Mutating a minibinder against a CopG family protein

The starting design is a helical minibinder of 72 residues that lays its second and third helices against its target, a ribbon-helix-helix protein of the CopG family from Streptosporangiales. All structures and binding outcomes described here are computed predictions, not measurements.

Target sequence: MPRPPTGQTPLRSIRVGDEIWEQIQRAAEEDGTTTAHIVRQALLEYAAKRARLRRRQREQRQDSSGGTNADSPDH

Starting design: HSAREFIEWGLRLFDELYRKYGDPEKAMSALVSIFIRMVARAAEEYSEEEVREIIDLMAEIVERAEEKIRSQ

Backbone model:
């Protein structure tokens, strides 16, 4: 008989990935749309957040060369 | 074309995930998790327009993978 995993067998096999698809399906049902649409919107939102981070990093590098005005601090 | 090649790659990836997990819902969760990581990397390397195009293709892959599940 093969040795069982120690301690936390079913909980270890449950990953964030397992919950992601169920959450997507539930969101699609709630919004009356498709799972593909939910995935697209979630990835677009994530990419937009990454783009804001990239812009902020560029502004910080420019600040190290010179000061910035009040327009920059209202991130 | 590279868009068709990307979609074909994504569907092969889904098939491998399905074979690995034996459960289509787990395979879809894994596929989406991989896409999230790819978008994080793409956002550092490509323009916003290029990232949007990749995301549109990822959504197409999800749609086609789900259709394969239903056709079984």
């Amino acid at each position: 008989m093969p040795r069982p995993p120690t301690g936390q067998t079913p909980l270890r096999s449950i990953r964030v990935g397992d919950e992601i698809w169920e959450q997507i399906q539930r969101a699609a049902e709630e919004d009356g749309t498709t799972t593909a649409h939910i995935v697209r919107q979630a990835l677009l939102e994530y990419a937009a957040k990454r783009a804001r981070l990239r812009r902020r990093q560029r502004e910080q590098r420019q600040d190290s060369s010179g000061g910035t005005n009040a327009d920059s601090p209202d991130h | 074309h590279s868009a068709r090649e990307f979609i074909e790659w994504g569907l092969r990836l889904f098939d491998e995930l399905y074979r690995k997990y034996g459960d289509p819902e787990k395979a879809m969760s894994a596929l989406v998790s991989i896409f999230i990581r790819m978008v994080a990397r793409a956002a550092e390397e490509y323009s916003e327009e290029e990232v949007r195009e990749i995301i549109d293709l990822m959504a197409e892959i999800v749609e086609r993978a789900e259709e394969k599940i239903r056709s079984q």

At one end of the interface, binder Glu25, Met28, Val62 and Glu66 surround target Trp21. In the middle, binder Val39, Ile55 and Met58 cover target Leu43. Salt bridges join binder Asp56 to target Arg40 and binder Glu44 to target Arg50. Mutations are always in the binder, and each variant is built from and compared with the baseline, the best design so far.

Carrying p.Phe35Leu and p.Arg52Pro, the binder is predicted to attach far less firmly. Position 35 loses its faint contact with target Leu43, while the proline still rests on target Leu44, as the arginine does. These small changes explain little, but proline lacks a backbone amide hydrogen and may destabilize the third helix.

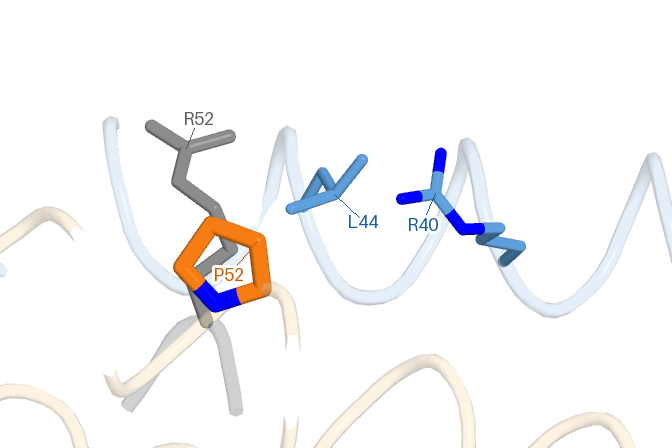
The p.Arg52Pro site, with the old side chain gray, the new one orange, and target Arg40 and Leu44 blue. Dashes in these pictures mark polar contacts in a single prediction; the text counts only contacts that most of the models share.

The variant with p.Val62Tyr and p.Glu66Phe is expected to bind far less avidly than the baseline. Originally, the valine lies against target Trp21 and Val39, and the glutamate hydrogen-bonds to target Thr35. The variant cannot be placed reliably, but two aromatic rings may crowd this site, and phenylalanine cannot supply that hydrogen bond.

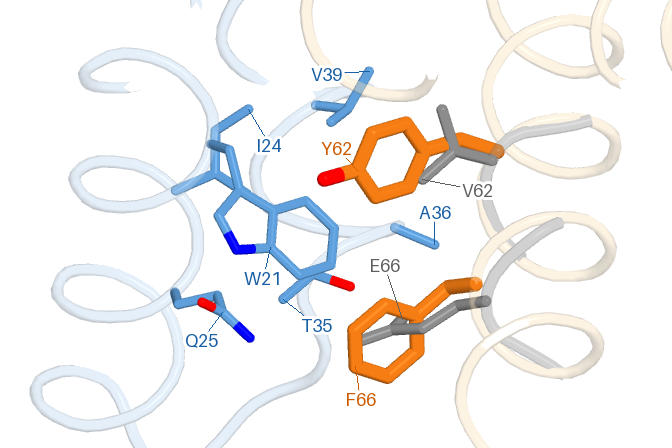
Mutations p.Val62Tyr and p.Glu66Phe with target Trp21, Thr35 and Val39.

The predicted effect of p.Phe35Leu with p.Val62Ala on affinity is strongly detrimental. No dependable bound arrangement emerges. Both side chains shrink, which may leave gaps beside target Leu43, Trp21 and Val39 or loosen the binder's own core.

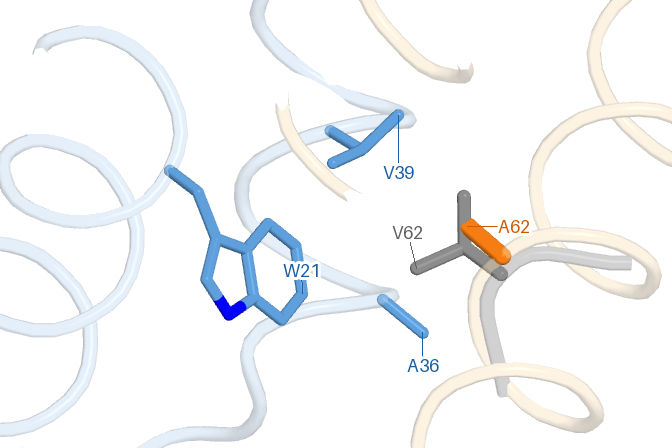
Mutation p.Val62Ala, overlaid on the earlier pose, with target Trp21, Ala36 and Val39.

With p.Asp23Ser and p.Ser33Glu, modelled binding improves. Binder position 23, in a loop, makes no lasting target contact in either form, and position 33 only grazes target Ile20 before and after. The contacts do not explain the gain. Both mutations enter the baseline.

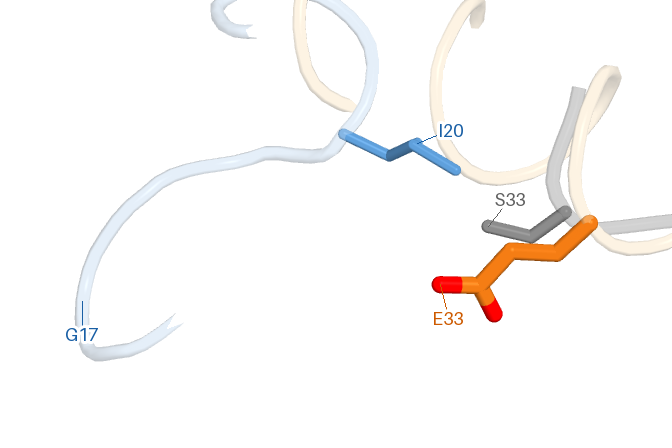
Mutation p.Ser33Glu with target Gly17 and Ile20.

Combining p.Phe35Met and p.Ile55Trp is computed to be highly unfavorable for binding. In the baseline, binder Phe35 skims target Leu43, and binder Ile55 nestles among target Arg40, Leu43 and Leu44. The variant's placement is uncertain; tryptophan may be too bulky for so central a site.

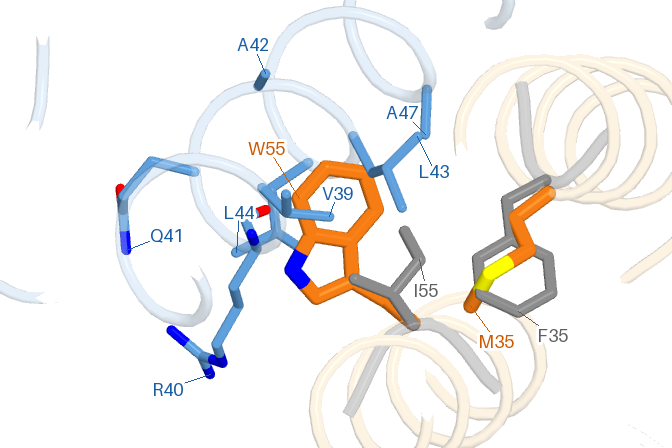
Mutations p.Ile55Trp and p.Phe35Met, overlaid on the earlier pose, with target Arg40, Leu43 and Leu44.

If p.Val62Tyr and p.Glu66Gln are made, predicted binding is far poorer, again without a trustworthy pose. Glutamine could in principle keep the hydrogen bond to target Thr35, so suspicion falls on the tyrosine, which replaces a compact contact with target Trp21 and Val39. Neither mutation is tested alone, however.

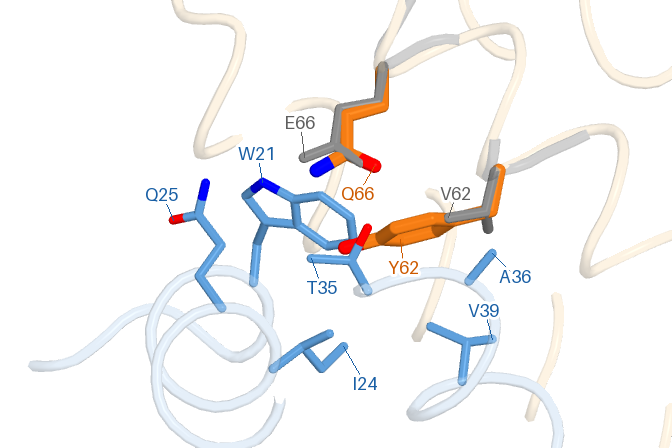
Mutations p.Val62Tyr and p.Glu66Gln, overlaid on the earlier pose, with target Trp21, Thr35 and Val39.

Carrying p.Ala40Gly and p.Ala43Val, the binder is expected to attach more firmly. Alanine at binder position 43 scarcely reaches target Arg50, whereas valine sits against target Ala47, Arg50 and Ala51. The glycine gives up most of the contact with target Tyr46, and binder Glu48 gains a salt bridge to target Arg55. Broader coverage of this target helix plausibly helps, and the pair joins the baseline.

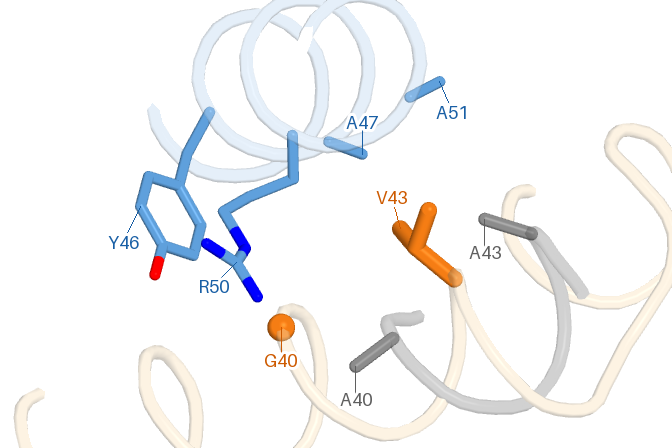
Mutations p.Ala43Val and p.Ala40Gly with target Tyr46, Ala47, Arg50 and Ala51.

The variant with p.Val51Phe and p.Glu66Ser is predicted to bind far less avidly than the baseline. Phenylalanine makes fuller contact with target Ala47, but the short serine hardly reaches target Trp21 and Thr35 and loses the hydrogen bond. The bridge to target Arg55 also disappears. These losses seem to outweigh the added packing.

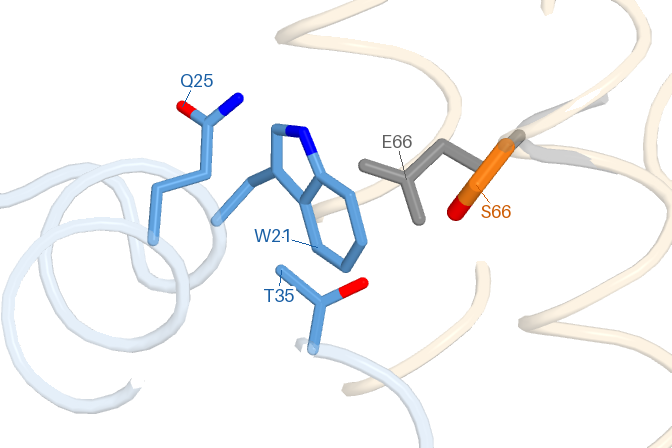
Mutation p.Glu66Ser with target Trp21, Gln25 and Thr35.

For p.Ile36Thr with p.Ser71Ala, little effect on affinity is expected. Threonine, branched like isoleucine, still leans on target Tyr46, and binder position 71 stays out of the interface. Binder Glu44 adds a backbone hydrogen bond to target Arg54 without evident benefit, so the baseline is unchanged.

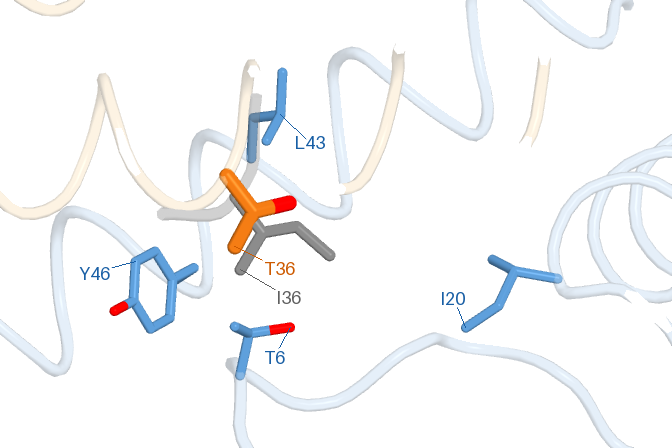
Mutation p.Ile36Thr with target Thr6, Ile20, Leu43 and Tyr46.

With p.Ile36Thr and p.Asp56Asn, predicted binding holds steady. Contact with target Tyr46 persists, and the salt bridge to target Arg40 becomes a hydrogen bond, suggesting that a neutral polar partner can satisfy this arginine. Neither mutation is kept.

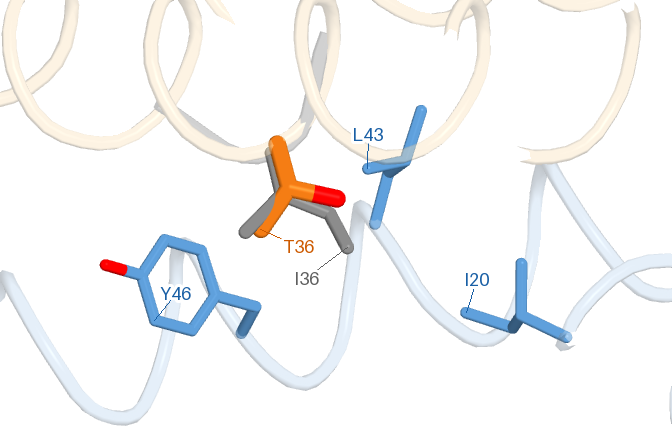
Mutation p.Ile36Thr with target Ile20, Leu43 and Tyr46.

Pairing p.Gly40Ala with p.Val43Glu is computed to be roughly neutral for binding. The restored alanine meets target Tyr46 and Arg50. Glutamate retains the valine's contacts, adding salt bridges to target Arg50 and Arg54 and a hydrogen bond to the backbone of target Ala51. Loss of the bridge to target Arg55, and the cost of stripping water from a charge, may cancel these gains. The baseline stands.

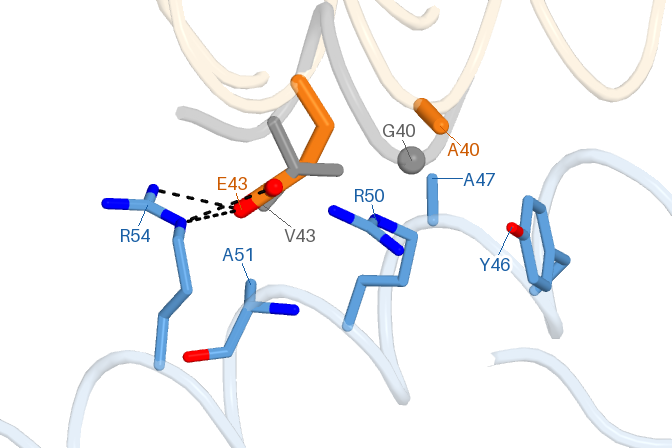
Mutations p.Val43Glu and p.Gly40Ala with target Tyr46, Arg50, Ala51 and Arg54.

If p.Ile36Phe and p.Val43Asp are made, binding is expected to be comparable. Phenylalanine extends the contact with target Tyr46 to Ala42 and Leu43, and binder Phe35 settles against that leucine too. Aspartate trades packing against target Ala47 and Arg50 for a salt bridge to target Arg54, while binder Glu44 switches from target Arg50 to Arg54. The exchange appears even and is not carried forward.

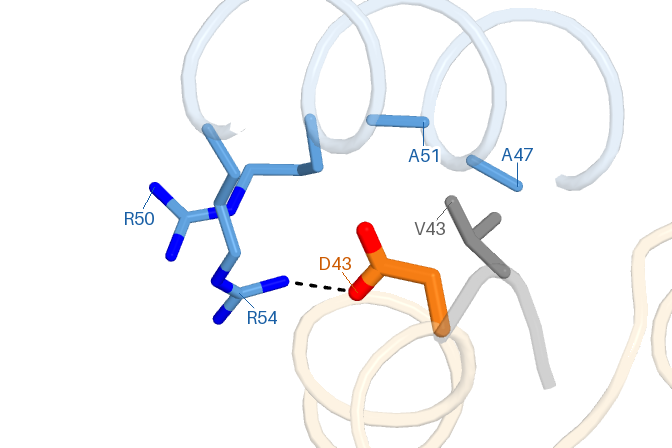
Mutation p.Val43Asp with target Ala47, Arg50, Ala51 and Arg54.

Carrying p.Glu33Arg and p.Val43Glu, the binder is predicted to attach about as firmly. Binder Glu33 lies against target Ile20 in this baseline; arginine keeps that contact and pairs with target Glu19. The new glutamate again bonds to target Ala51 and Arg54, while the bridge to target Arg55 goes. New salt bridges need not bring a net gain, and the baseline remains.

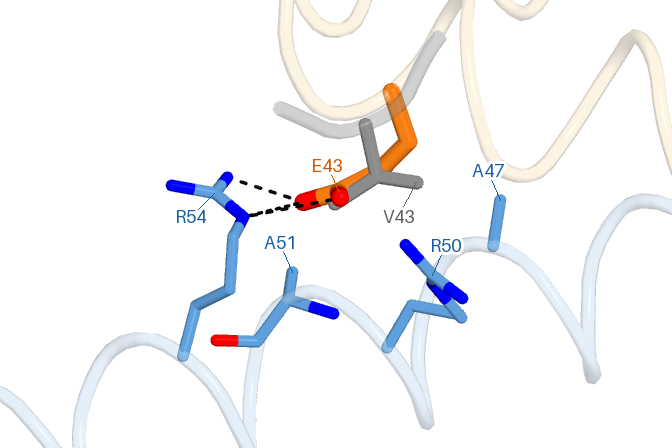
Mutation p.Val43Glu with target Ala47, Arg50, Ala51 and Arg54.

The variant with p.Glu25Gly and p.Ile36Thr is expected to bind less avidly than the baseline. Glycine loses most of the glutamate's contact with target Trp21, while threonine stays on target Tyr46. Elsewhere, the binder gains a bridge to target Arg54 and contact with target Ala36 but loses the bridge to target Arg55. Since the threonine is tolerated in other pairings, the glycine is the likelier cause.

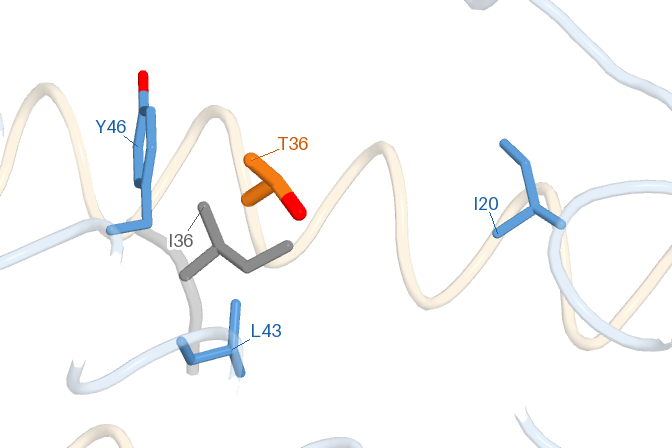
Mutation p.Ile36Thr beside target Ile20, Leu43 and Tyr46.

The modelled effect of p.Met28Trp with p.Ser29Tyr on affinity is severely detrimental. In the baseline, the methionine rests on target Trp21 and the serine hydrogen-bonds to the backbone of target Ile20 and Trp21. Large rings probably obstruct this close approach, although the variant's position is too uncertain to show it.

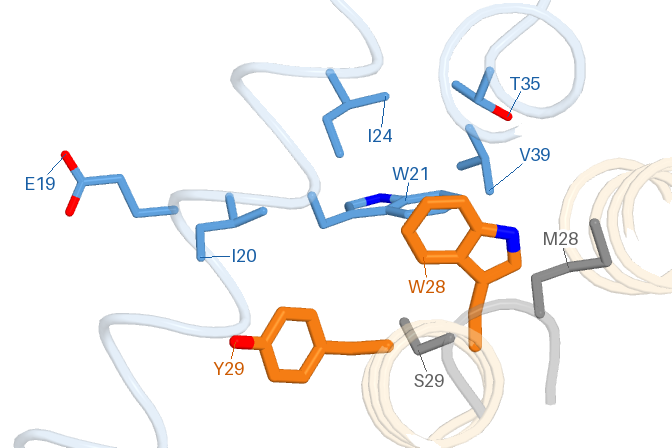
Mutations p.Met28Trp and p.Ser29Tyr with target Ile20, Trp21 and Ile24.

With p.Phe35Arg and p.Val43Leu, predicted binding weakens sharply, and no reliable complex emerges. Arginine may bury a charge near target Leu43, and the binder's new leucine may fit against target Ala47, Arg50 and Ala51 less well than valine. Their effects cannot be separated.

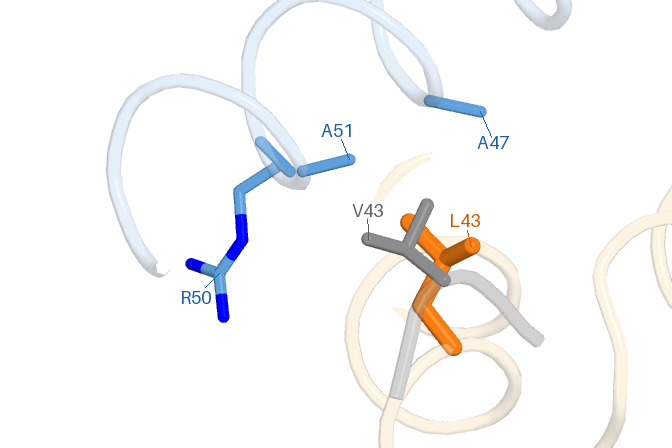
Mutation p.Val43Leu with target Ala47, Arg50 and Ala51.

Together, p.Lys26Val and p.Phe35Trp are computed to be unfavorable for binding. Valine exchanges the lysine's glancing contact with target Glu19 for packing against target Gly17 and Asp18, and tryptophan engages target Leu43 more fully than phenylalanine. These added contacts leave the decline unexplained.

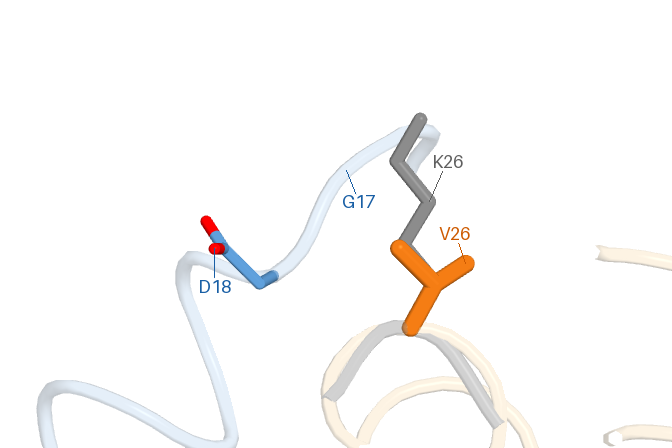
Mutation p.Lys26Val, with the old binder overlaid on the new pose, beside target Gly17 and Asp18.

The best design overall carries p.Asp23Ser, p.Ser33Glu, p.Ala40Gly and p.Ala43Val. It is predicted to bind far better than the starting design, and its interface is modelled with confidence.

Final design: HSAREFIEWGLRLFDELYRKYGSPEKAMSALVEIFIRMVGRAVEEYSEEEVREIIDLMAEIVERAEEKIRSQ

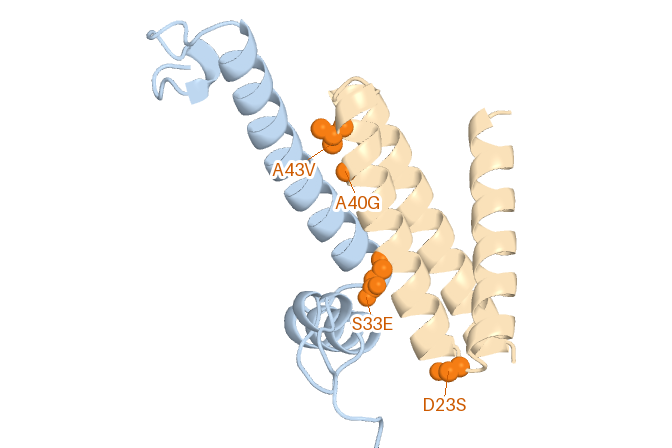
The final complex, with the target pale blue, the binder pale orange and side chains that differ from the start as orange spheres.

The predictions favor a binder that encloses target Trp21 with its own Glu25, Met28, Val62 and Glu66. A small polar residue at binder position 29 suits the target backbone, and a longer polar one at 66 reaches target Thr35. In the middle, the best design covers target Leu43 with aliphatic side chains at binder positions 39, 55 and 58. Binder Val43 with Gly40 extends the interface toward target Ala51, and binder Ser23 with Glu33 is also favored, for unclear reasons.

Acidic binder residues at 44, 48 and 56 complement the target's arginines, though asparagine appears adequate at 56 and further salt bridges bring no predicted gain. Binder position 36 tolerates threonine or phenylalanine, and 43 tolerates acids. With the caution that every mutation is tested in a pair, the predictions argue against large rings at binder positions 28, 29, 55 and 62, much shorter side chains at 25, 62 and 66, proline at 52, and replacing binder Phe35.